# Editing a minibinder against a Thiotrichales response regulator

The target is a response regulator transcription factor from Thiotrichales.

Target sequence: MRILIVDDHPLFREALGSLLERFYPSAAVFEVGSVEEAAGVVRQYAPFDLIMLDVFLPGQSGVAGLETLHASVAVETPIVIISGSDNSEMMNQALAKGARGYIAKSAGVGDVKNALHLILAGEIYISPSMLAEVRQRAEPKDPPPPNLPPPTDNSGLTPRQRDVIRLMARGLPNKSIARELNCSDGTVKLHVSAILRTLHARNRTEAVQAATRLGVL

Starting binder: GPTRKELLRAAFELALELESRSEREGSYLGGDVRIYLVKNLPEQFREDVVEMIGSFGVDVDLDDEDFEFDPSEYPEIGRRVEELLRDFAELAQ

Folding the sequences together gives this model.
């Protein structure tokens, strides 16, 4: 099995390579930093079973790299987009141009494994977070009634996670949050971990900022 | 000795294994171990390790001042973490 990673971010590319070798120990994983390099590697080492393409490469706009690679690969070779953005318009463009999947860089390891299994079986994969965003944008929206709070469901946070992030925004440490919510410190840590993941935040400060932008706070 | 790339990959692989273990056991042990690892790294590697480990939804909450990890309570995990820290320290020289 031959897999090509096209991503110019060295640390993410290493993480993805490690993950693929874990899932497919016999796979030969090729890594390049540009679509131009990818086209060269495809010509030299064809056939490939899978190509994983970052949508945000230097000198590339949107999914233009996908079209370039389609011109260079066999028709049946699946090309999967990996994105740091949950942009439904970009996802729709990628799918329209023949991508076999669209995976968020923040997707969990199990989700990535399931996605690759489906794509290699000939299916099309869309991550659950991107699917939820598409449903939100596709729904007809009336103007919000007067005096209603901002919508809170577009954050992806559970009601309990919203309780936790409100307390995080007050500057409370995990043990204080645990006391306020009458749960264990370990339970709070699990909620904080899920909040950071859902909001694509590296720390509590970024999570609070993201939650504020989404209207949860 | 291991290269920087190899050490970053080893840190990510350890983080993935511990995340899987913590999920099975319903604990935050993997999260606490990742915080311990990062806080004991030479400063020049911390941001890169956090970024590498943070790929695919594996978090490192460096703001958690209540994290708890004693390497002696988990001899296998502790040994792997200390070996990795030693390798990073040697590379920093």
């Amino acid at each position: 099995m031959r897999i090509l990673i096209v991503d110019d971010h060295p640390l993410f590319r290493e993480a993805l390579g490690s993950l693929l070798e874990r899932f497919y120990p016999s796979a030969a994983v090729f890594e390049v930093g540009s679509v131009e390099e990818a086209a060269g590697v495809v010509r030299q080492y064809a056939p490939f079973d899978l190509i994983m393409l970052d949508v945000f490469l230097p000198g590339q706009s949107g999914v233009a790299g996908l079209e370039t690679l389609h011109a260079s690969v066999a028709v049946e070779t699946p090309i999967v987009i990996i994105s740091g953005s949950d942009n439904s318009e970009m996802m729709n463009q990628a799918l329209a141009k023949g991508a076999r999947g669209y995976i968020a860089k923040s997707a969990g390891v199990g989700d990535v494994k399931n996605a690759l299994h489906l794509i290699l079986a000939g299916e099309i994969y869309i991550s659950p977070s991107m699917l939820a965003e598409v449903r939100q944008r596709a729904e007809p929206k009336d103007p919000p009634p007067p005096n209603l709070p901002p919508p809170t469901d577009n954050s992806g946070l559970t009601p309990r996670q919203r309780d936790v992030i409100r307390l995080m925004a007050r500057g409370l440490p995990n043990k204080s949050i645990a006391r306020e919510l009458n749960c264990s410190d370990g339970t709070v840590k699990l909620h904080v971990s899920a909040i950071l993941r859902t909001l694509h935040a590296r720390n509590r400060t970024e999570a609070v900022q993201a939650a504020t932008r989404l209207g949860v706070l | 000795g291991p290269t920087r790339k190899e050490l970053l990959r080893a840190a990510f692989e350890l983080a993935l294994e511990l995340e899987s273990r913590s999920e099975r056991e319903g604990s935050y042990l993997g999260g606490d171990v990742r915080i311990y690892l990062v806080k004991n790294l030479p400063e020049q590697f911390r941001e890169d390790v956090v970024e590498m480990i943070g790929s695919f939804g594996v978090d490192v909450d460096l703001d958690d001042e209540d994290f708890e990890f004693d390497p002696s309570e988990y001899p296998e995990i502790g040994r792997r973490v200390e070996e990795l820290l030693r390798d990073f320290a040697e590379l920093a020289q």

All structures and binding effects here come from computation rather than experiment.

## F12V

What happens when Phe12, in the binder's helix 1, becomes valine?

Prediction: Computed binding goes down sharply, and the starting design remains the incumbent. The phenylalanine ring rests against target Ala15 and Ser18, a surface that valine is probably too short to cover. The mutant cannot be placed reliably on the target, so its contacts are unknown.

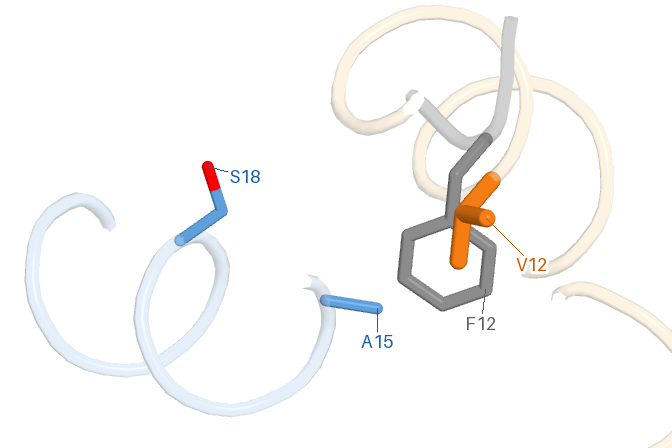
F12V beside target Ala15 and Ser18, with the old side chain gray, the new one orange and target residues blue. These views use one predicted model apiece and draw its polar contacts as dashes; the text counts only contacts that most of the models share.

## S20E

How does glutamate fare in place of the binder's Ser20, also in helix 1?

Prediction: This mutant is expected to be a stronger binder and becomes the incumbent. Serine has no stable partner, whereas the longer, negatively charged glutamate forms a salt bridge with target Arg22, a plausible source of the gain. A backbone hydrogen bond also appears between binder Gly57 and target Ser106.

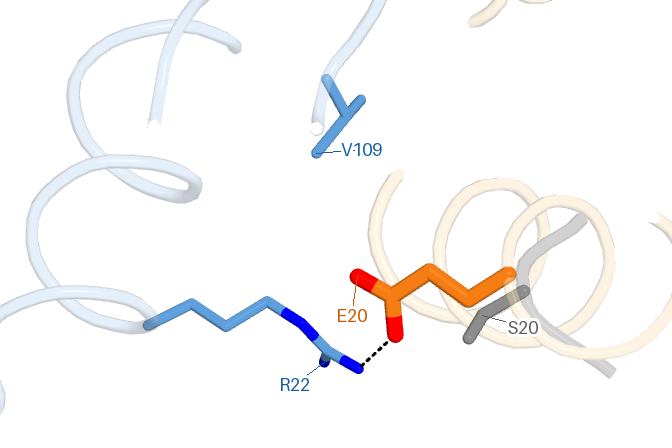
S20E with target Arg22 and Val109.

## D59P

What follows when proline replaces Asp59 in a binder loop?

Prediction: Computed binding is about the same, so the incumbent stays. Aspartate hydrogen-bonds to target Ser193 and touches Leu196. Proline gives up that bond and lies against target Leu196 and Arg202, which may offset the loss.

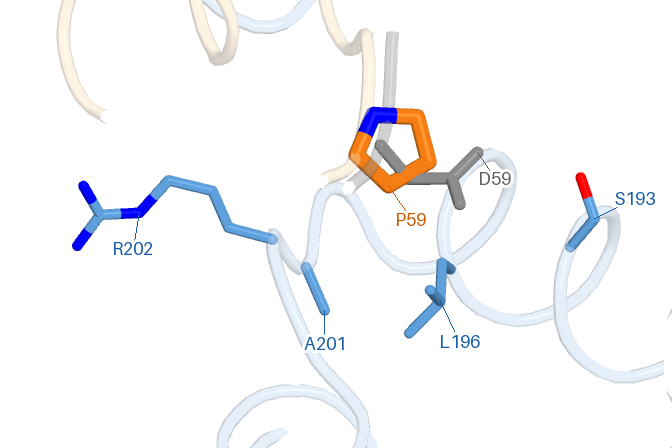
D59P with target Ser193, Leu196 and Arg202.

## E20N

How does the binder respond when Glu20, in helix 1, becomes asparagine?

Prediction: By the model, it is far less likely to bind, and Glu20 is kept. Shorter and uncharged, asparagine loses the salt bridge to target Arg22 and finds no lasting replacement. Together with the serine result, this suggests that the position benefits from an acid that can reach the arginine.

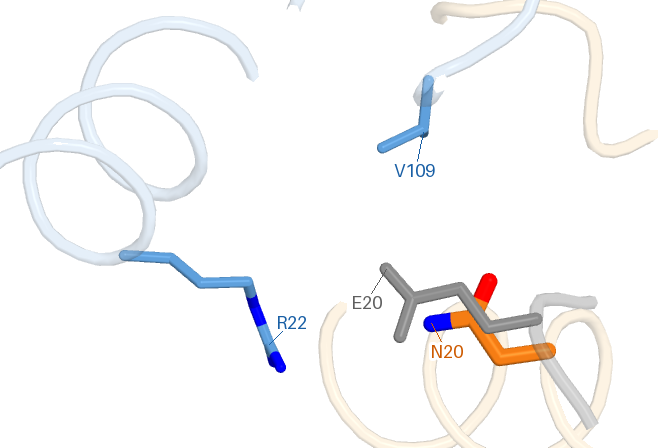
E20N with target Arg22 and Val109.

## M52V

What does valine do in place of Met52, in the binder's helix 3?

Prediction: A much weaker binder is expected, so methionine stays. Its flexible side chain lies across target Glu14 and Ala15, while the short, branched valine meets only Leu11. Binder Ser55 also loses contact with target Phe12, and binder Gly57 loses its bond to target Ser106, suggesting that the disturbance spreads to the adjoining loop.

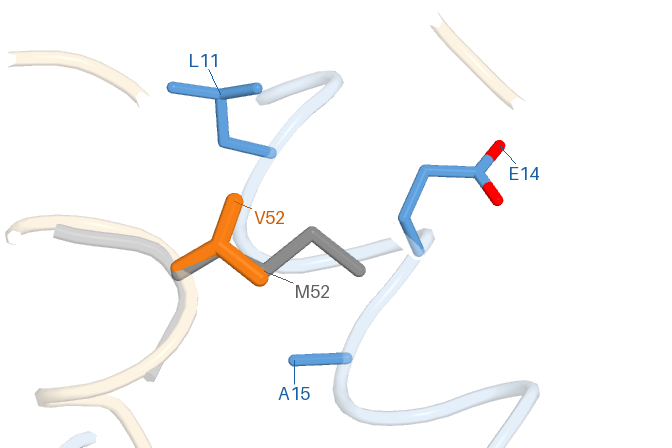
M52V with target Leu11, Glu14 and Ala15.

## V58L+G78E

What comes of changing the binder's loop residue Val58 to leucine and its helix 4 residue Gly78 to glutamate?

Prediction: Computed binding goes up, and both edits enter the incumbent. Leucine, like valine, only grazes target Val109, and position 78 has no consistent target contact before or after. Elsewhere, binder Leu16 gains contact with target Arg22 and binder Tyr28 with target Leu190, while loop contacts are both gained and lost. These shifts offer no clear explanation, and neither edit can be credited alone.

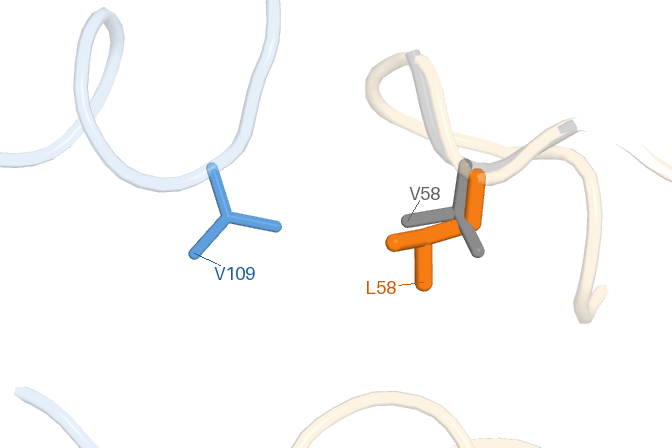
V58L with target Val109.

## L16V

What is the effect of shortening Leu16 to valine in the binder's helix 1?

Prediction: The mutant is more likely to bind, by the model, and takes over as the incumbent. Both side chains sit against target Leu19, Arg22 and Val109. The smaller one may fit this largely hydrophobic patch more comfortably, but the unchanged contacts do not explain the gain.

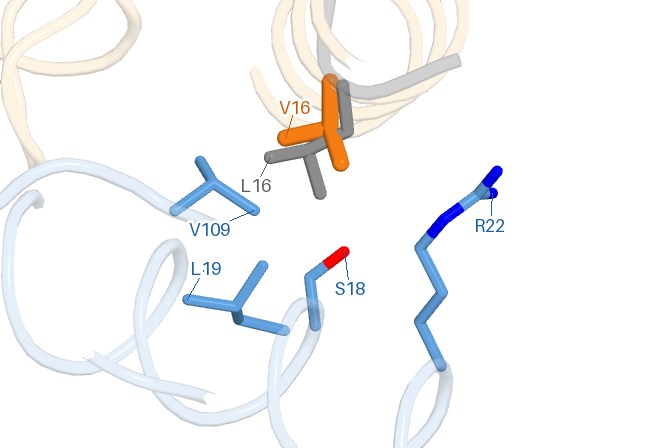
L16V with target Leu19, Arg22 and Val109.

## K5R

Does it matter if Lys5, in the binder's helix 1, becomes arginine?

Prediction: Computed binding hardly moves, and the incumbent keeps lysine. Either residue leans against target Glu14 and forms a salt bridge with it, so the two positive groups seem interchangeable here.

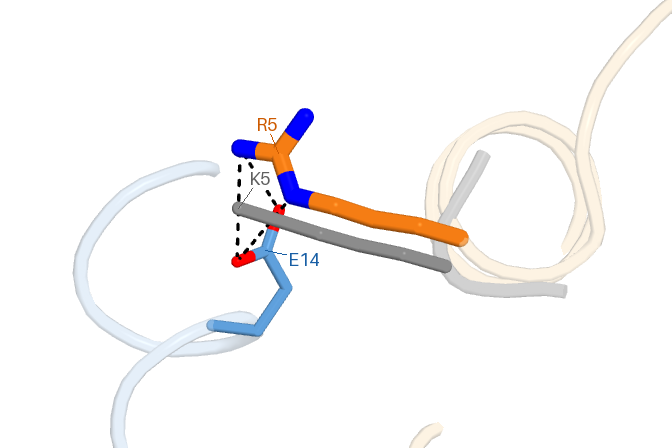
K5R with target Glu14.

## D59E

What happens when the binder's loop residue Asp59 is lengthened to glutamate?

Prediction: The mutant is expected to bind about as well, and it is not adopted. Glutamate preserves the charge, the hydrogen bond to target Ser193 and the contact with Leu196. Since proline is also tolerated, this position appears permissive.

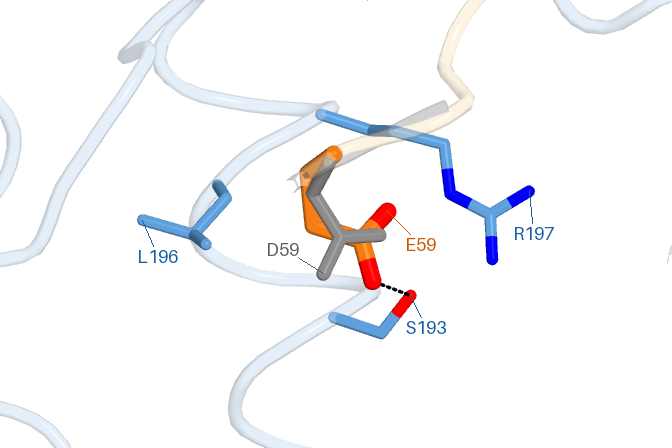
D59E with target Ser193, Leu196 and Arg197.

## D61Q

How does glutamine compare with Asp61 in the same binder loop?

Prediction: The model finds binding about equally likely, leaving the incumbent in place. Aspartate forms a salt bridge with target Arg204. Neutral glutamine instead hydrogen-bonds to target Asn174 and the Lys189 backbone, and touches Val192. These contacts may balance the losses, which include a salt bridge between binder Glu19 and target Arg197.

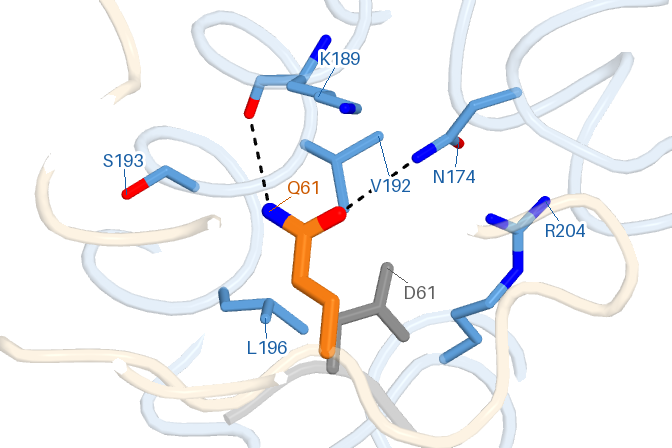
D61Q with target Asn174, Lys189, Val192 and Arg204.

## G57E

What results from replacing the binder's loop residue Gly57 with glutamate?

Prediction: Computed binding goes down, so glycine is retained. Glutamate touches target Ser106, Ala107 and Arg197, but lacks glycine's backbone hydrogen bond to Ser106. The backbone bond from binder Phe56 to target Lys105 disappears too, as does the bridge from binder Glu19 to target Arg197. A side chain here probably keeps the two backbones from pairing closely.

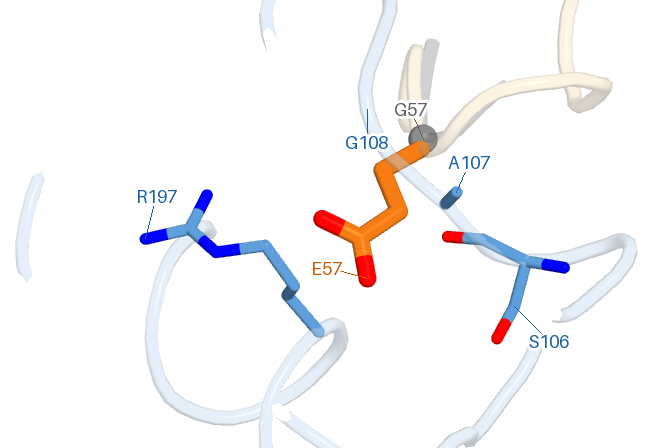
G57E with target Ser106, Ala107 and Arg197.

## E13Q+G57V

How does the binder fare with glutamine for Glu13 in helix 1 and valine for Gly57 in the loop?

Prediction: It is expected to be a weaker binder, and neither edit is kept. Gln13 hydrogen-bonds to target Ser18, which glutamate only brushes in the incumbent. Val57 makes slight contact with target Val109, and the backbone bonds to target Lys105 and Ser106 are again lost. The resemblance to G57E points toward position 57, though this mutant does not separate the edits.

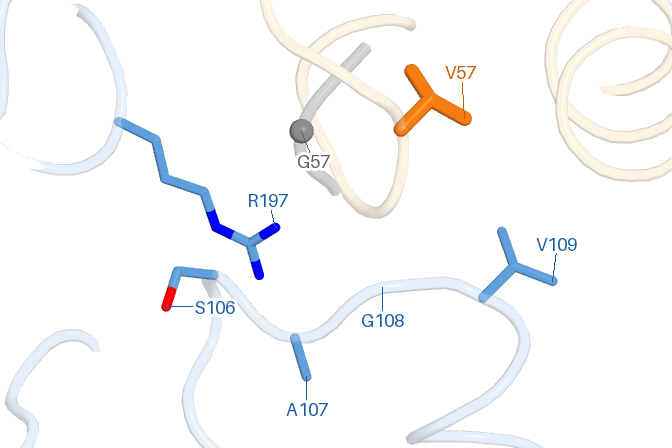
G57V with target Ser106, Ala107, Gly108 and Val109.

## M52Q

What if Met52, in the binder's helix 3, becomes glutamine?

Prediction: This mutant is less likely to bind, by the model, and the incumbent stands. Methionine now spans target Leu11, Glu14 and Ala15, while glutamine touches only Leu11. Glutamine is fairly long but polar, and valine is hydrophobic but short, so the site seems to need both reach and hydrophobicity.

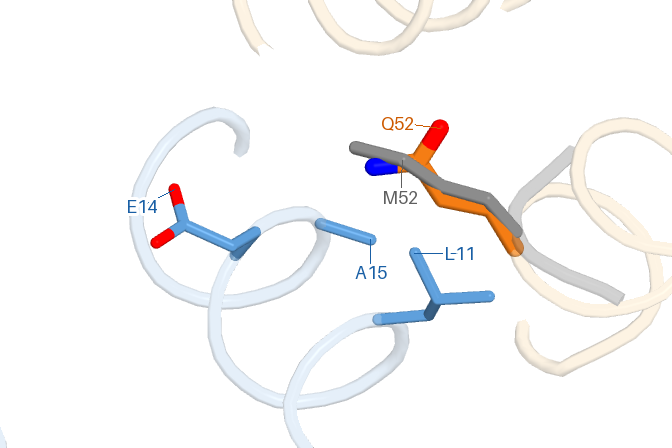
M52Q with target Leu11, Glu14 and Ala15.

## D63H

What does histidine do in place of the binder's loop residue Asp63?

Prediction: Computed binding holds roughly level, and aspartate stays. Aspartate lies against target Arg204 and hydrogen-bonds to its backbone. Histidine lacks that bond but touches both Asn203 and Arg204, apparently an even trade.

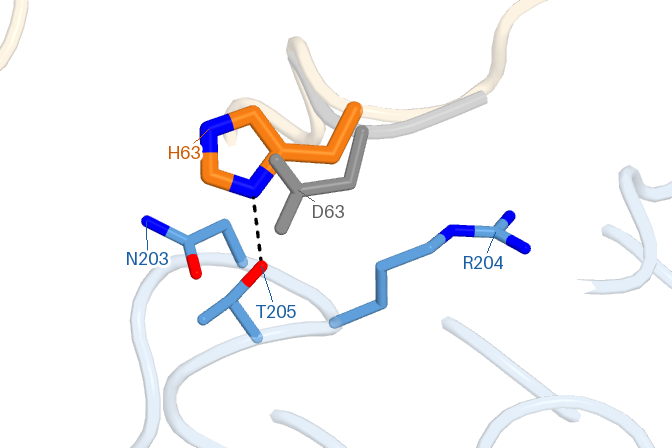
D63H with target Asn203, Arg204 and Thr205.

## R9P+L58F

What follows when the binder takes proline for Arg9 in helix 1 and phenylalanine for Leu58 in the loop?

Prediction: Computed binding falls steeply, and the incumbent takes neither edit. Arginine forms salt bridges with target Glu14 and Glu21, whereas proline merely touches Glu14. Binder Lys5 and Glu19 lose their salt bridges as well, although Phe58 makes fuller contact with target Val109 than leucine does. The lost charge and proline's tendency to disrupt helices are likely causes, but neither edit is tested alone.

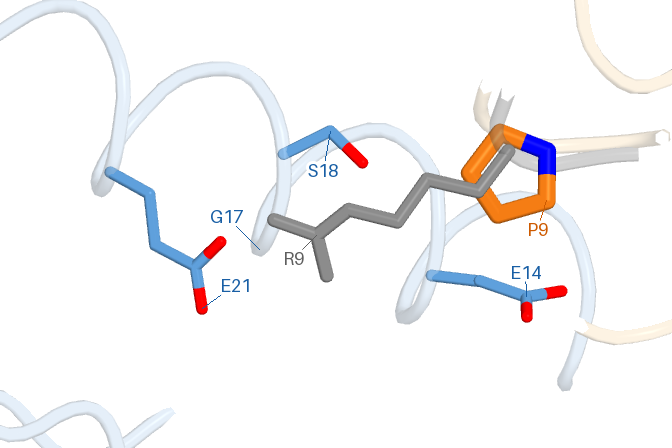
R9P with target Glu14, Ser18 and Glu21.

## E13M

How does methionine compare with Glu13 in the binder's helix 1?

Prediction: Binding is expected to be much the same, so the edit is not carried forward. Where glutamate only skims target Ser18, methionine settles against Ser18 and Arg22. Binder Val16 loses its own contact with that arginine, which may cancel any benefit.

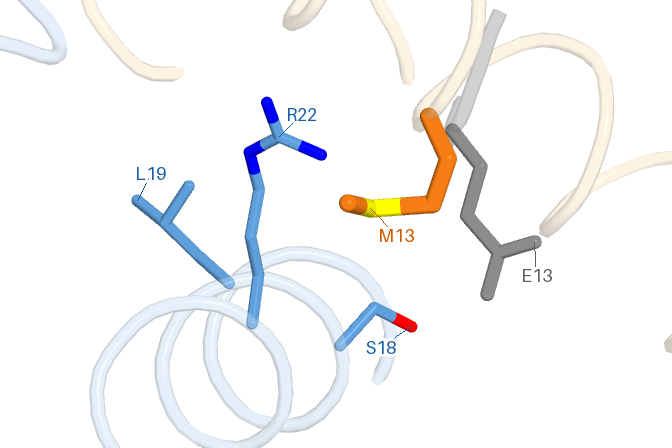
E13M with target Ser18, Leu19 and Arg22.

## L16V+S20E+V58L+G78E

The best design overall carries these four edits. It has a confidently predicted interface and, by the model, is far more likely to bind than the starting design.

Final binder: GPTRKELLRAAFELAVELEERSEREGSYLGGDVRIYLVKNLPEQFREDVVEMIGSFGLDVDLDDEDFEFDPSEYPEIERRVEELLRDFAELAQ

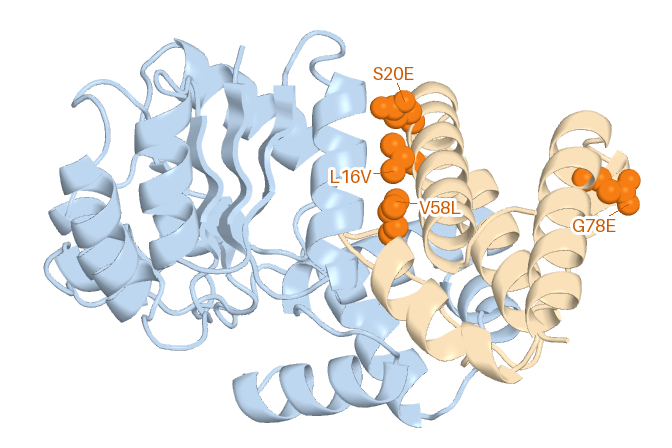
The whole final complex, with the target pale blue, the binder pale orange and side chains that differ from the start as orange spheres.

## What this target wants from a binder

Along the binder's helix 1, the predictions favor a hydrophobic center flanked by complementary charges. The aromatic Phe12 covers target Ala15 and Ser18, and the compact Val16 meets target Leu19 and Val109. On one side, lysine or arginine at binder position 5 pairs with target Glu14, and arginine at 9 with Glu14 and Glu21. On the other, glutamate at 20 reaches target Arg22.

In helix 3 and the following loop, they favor a long hydrophobic side chain at binder position 52 and glycine at 57, which appears to allow backbone pairing with target Lys105 and Ser106. Binder Phe56 sits among target Phe12, Ala15, Leu16, Leu19 and Val112, though no mutant tests it. Binder positions 13, 59, 61 and 63 tolerate the single edits tried, without a computed gain.

The predictions weigh against shrinking binder Phe12, removing the charge at 20, placing a short or polar residue at 52 and adding a side chain at 57. Less certainly, they also disfavor proline at 9.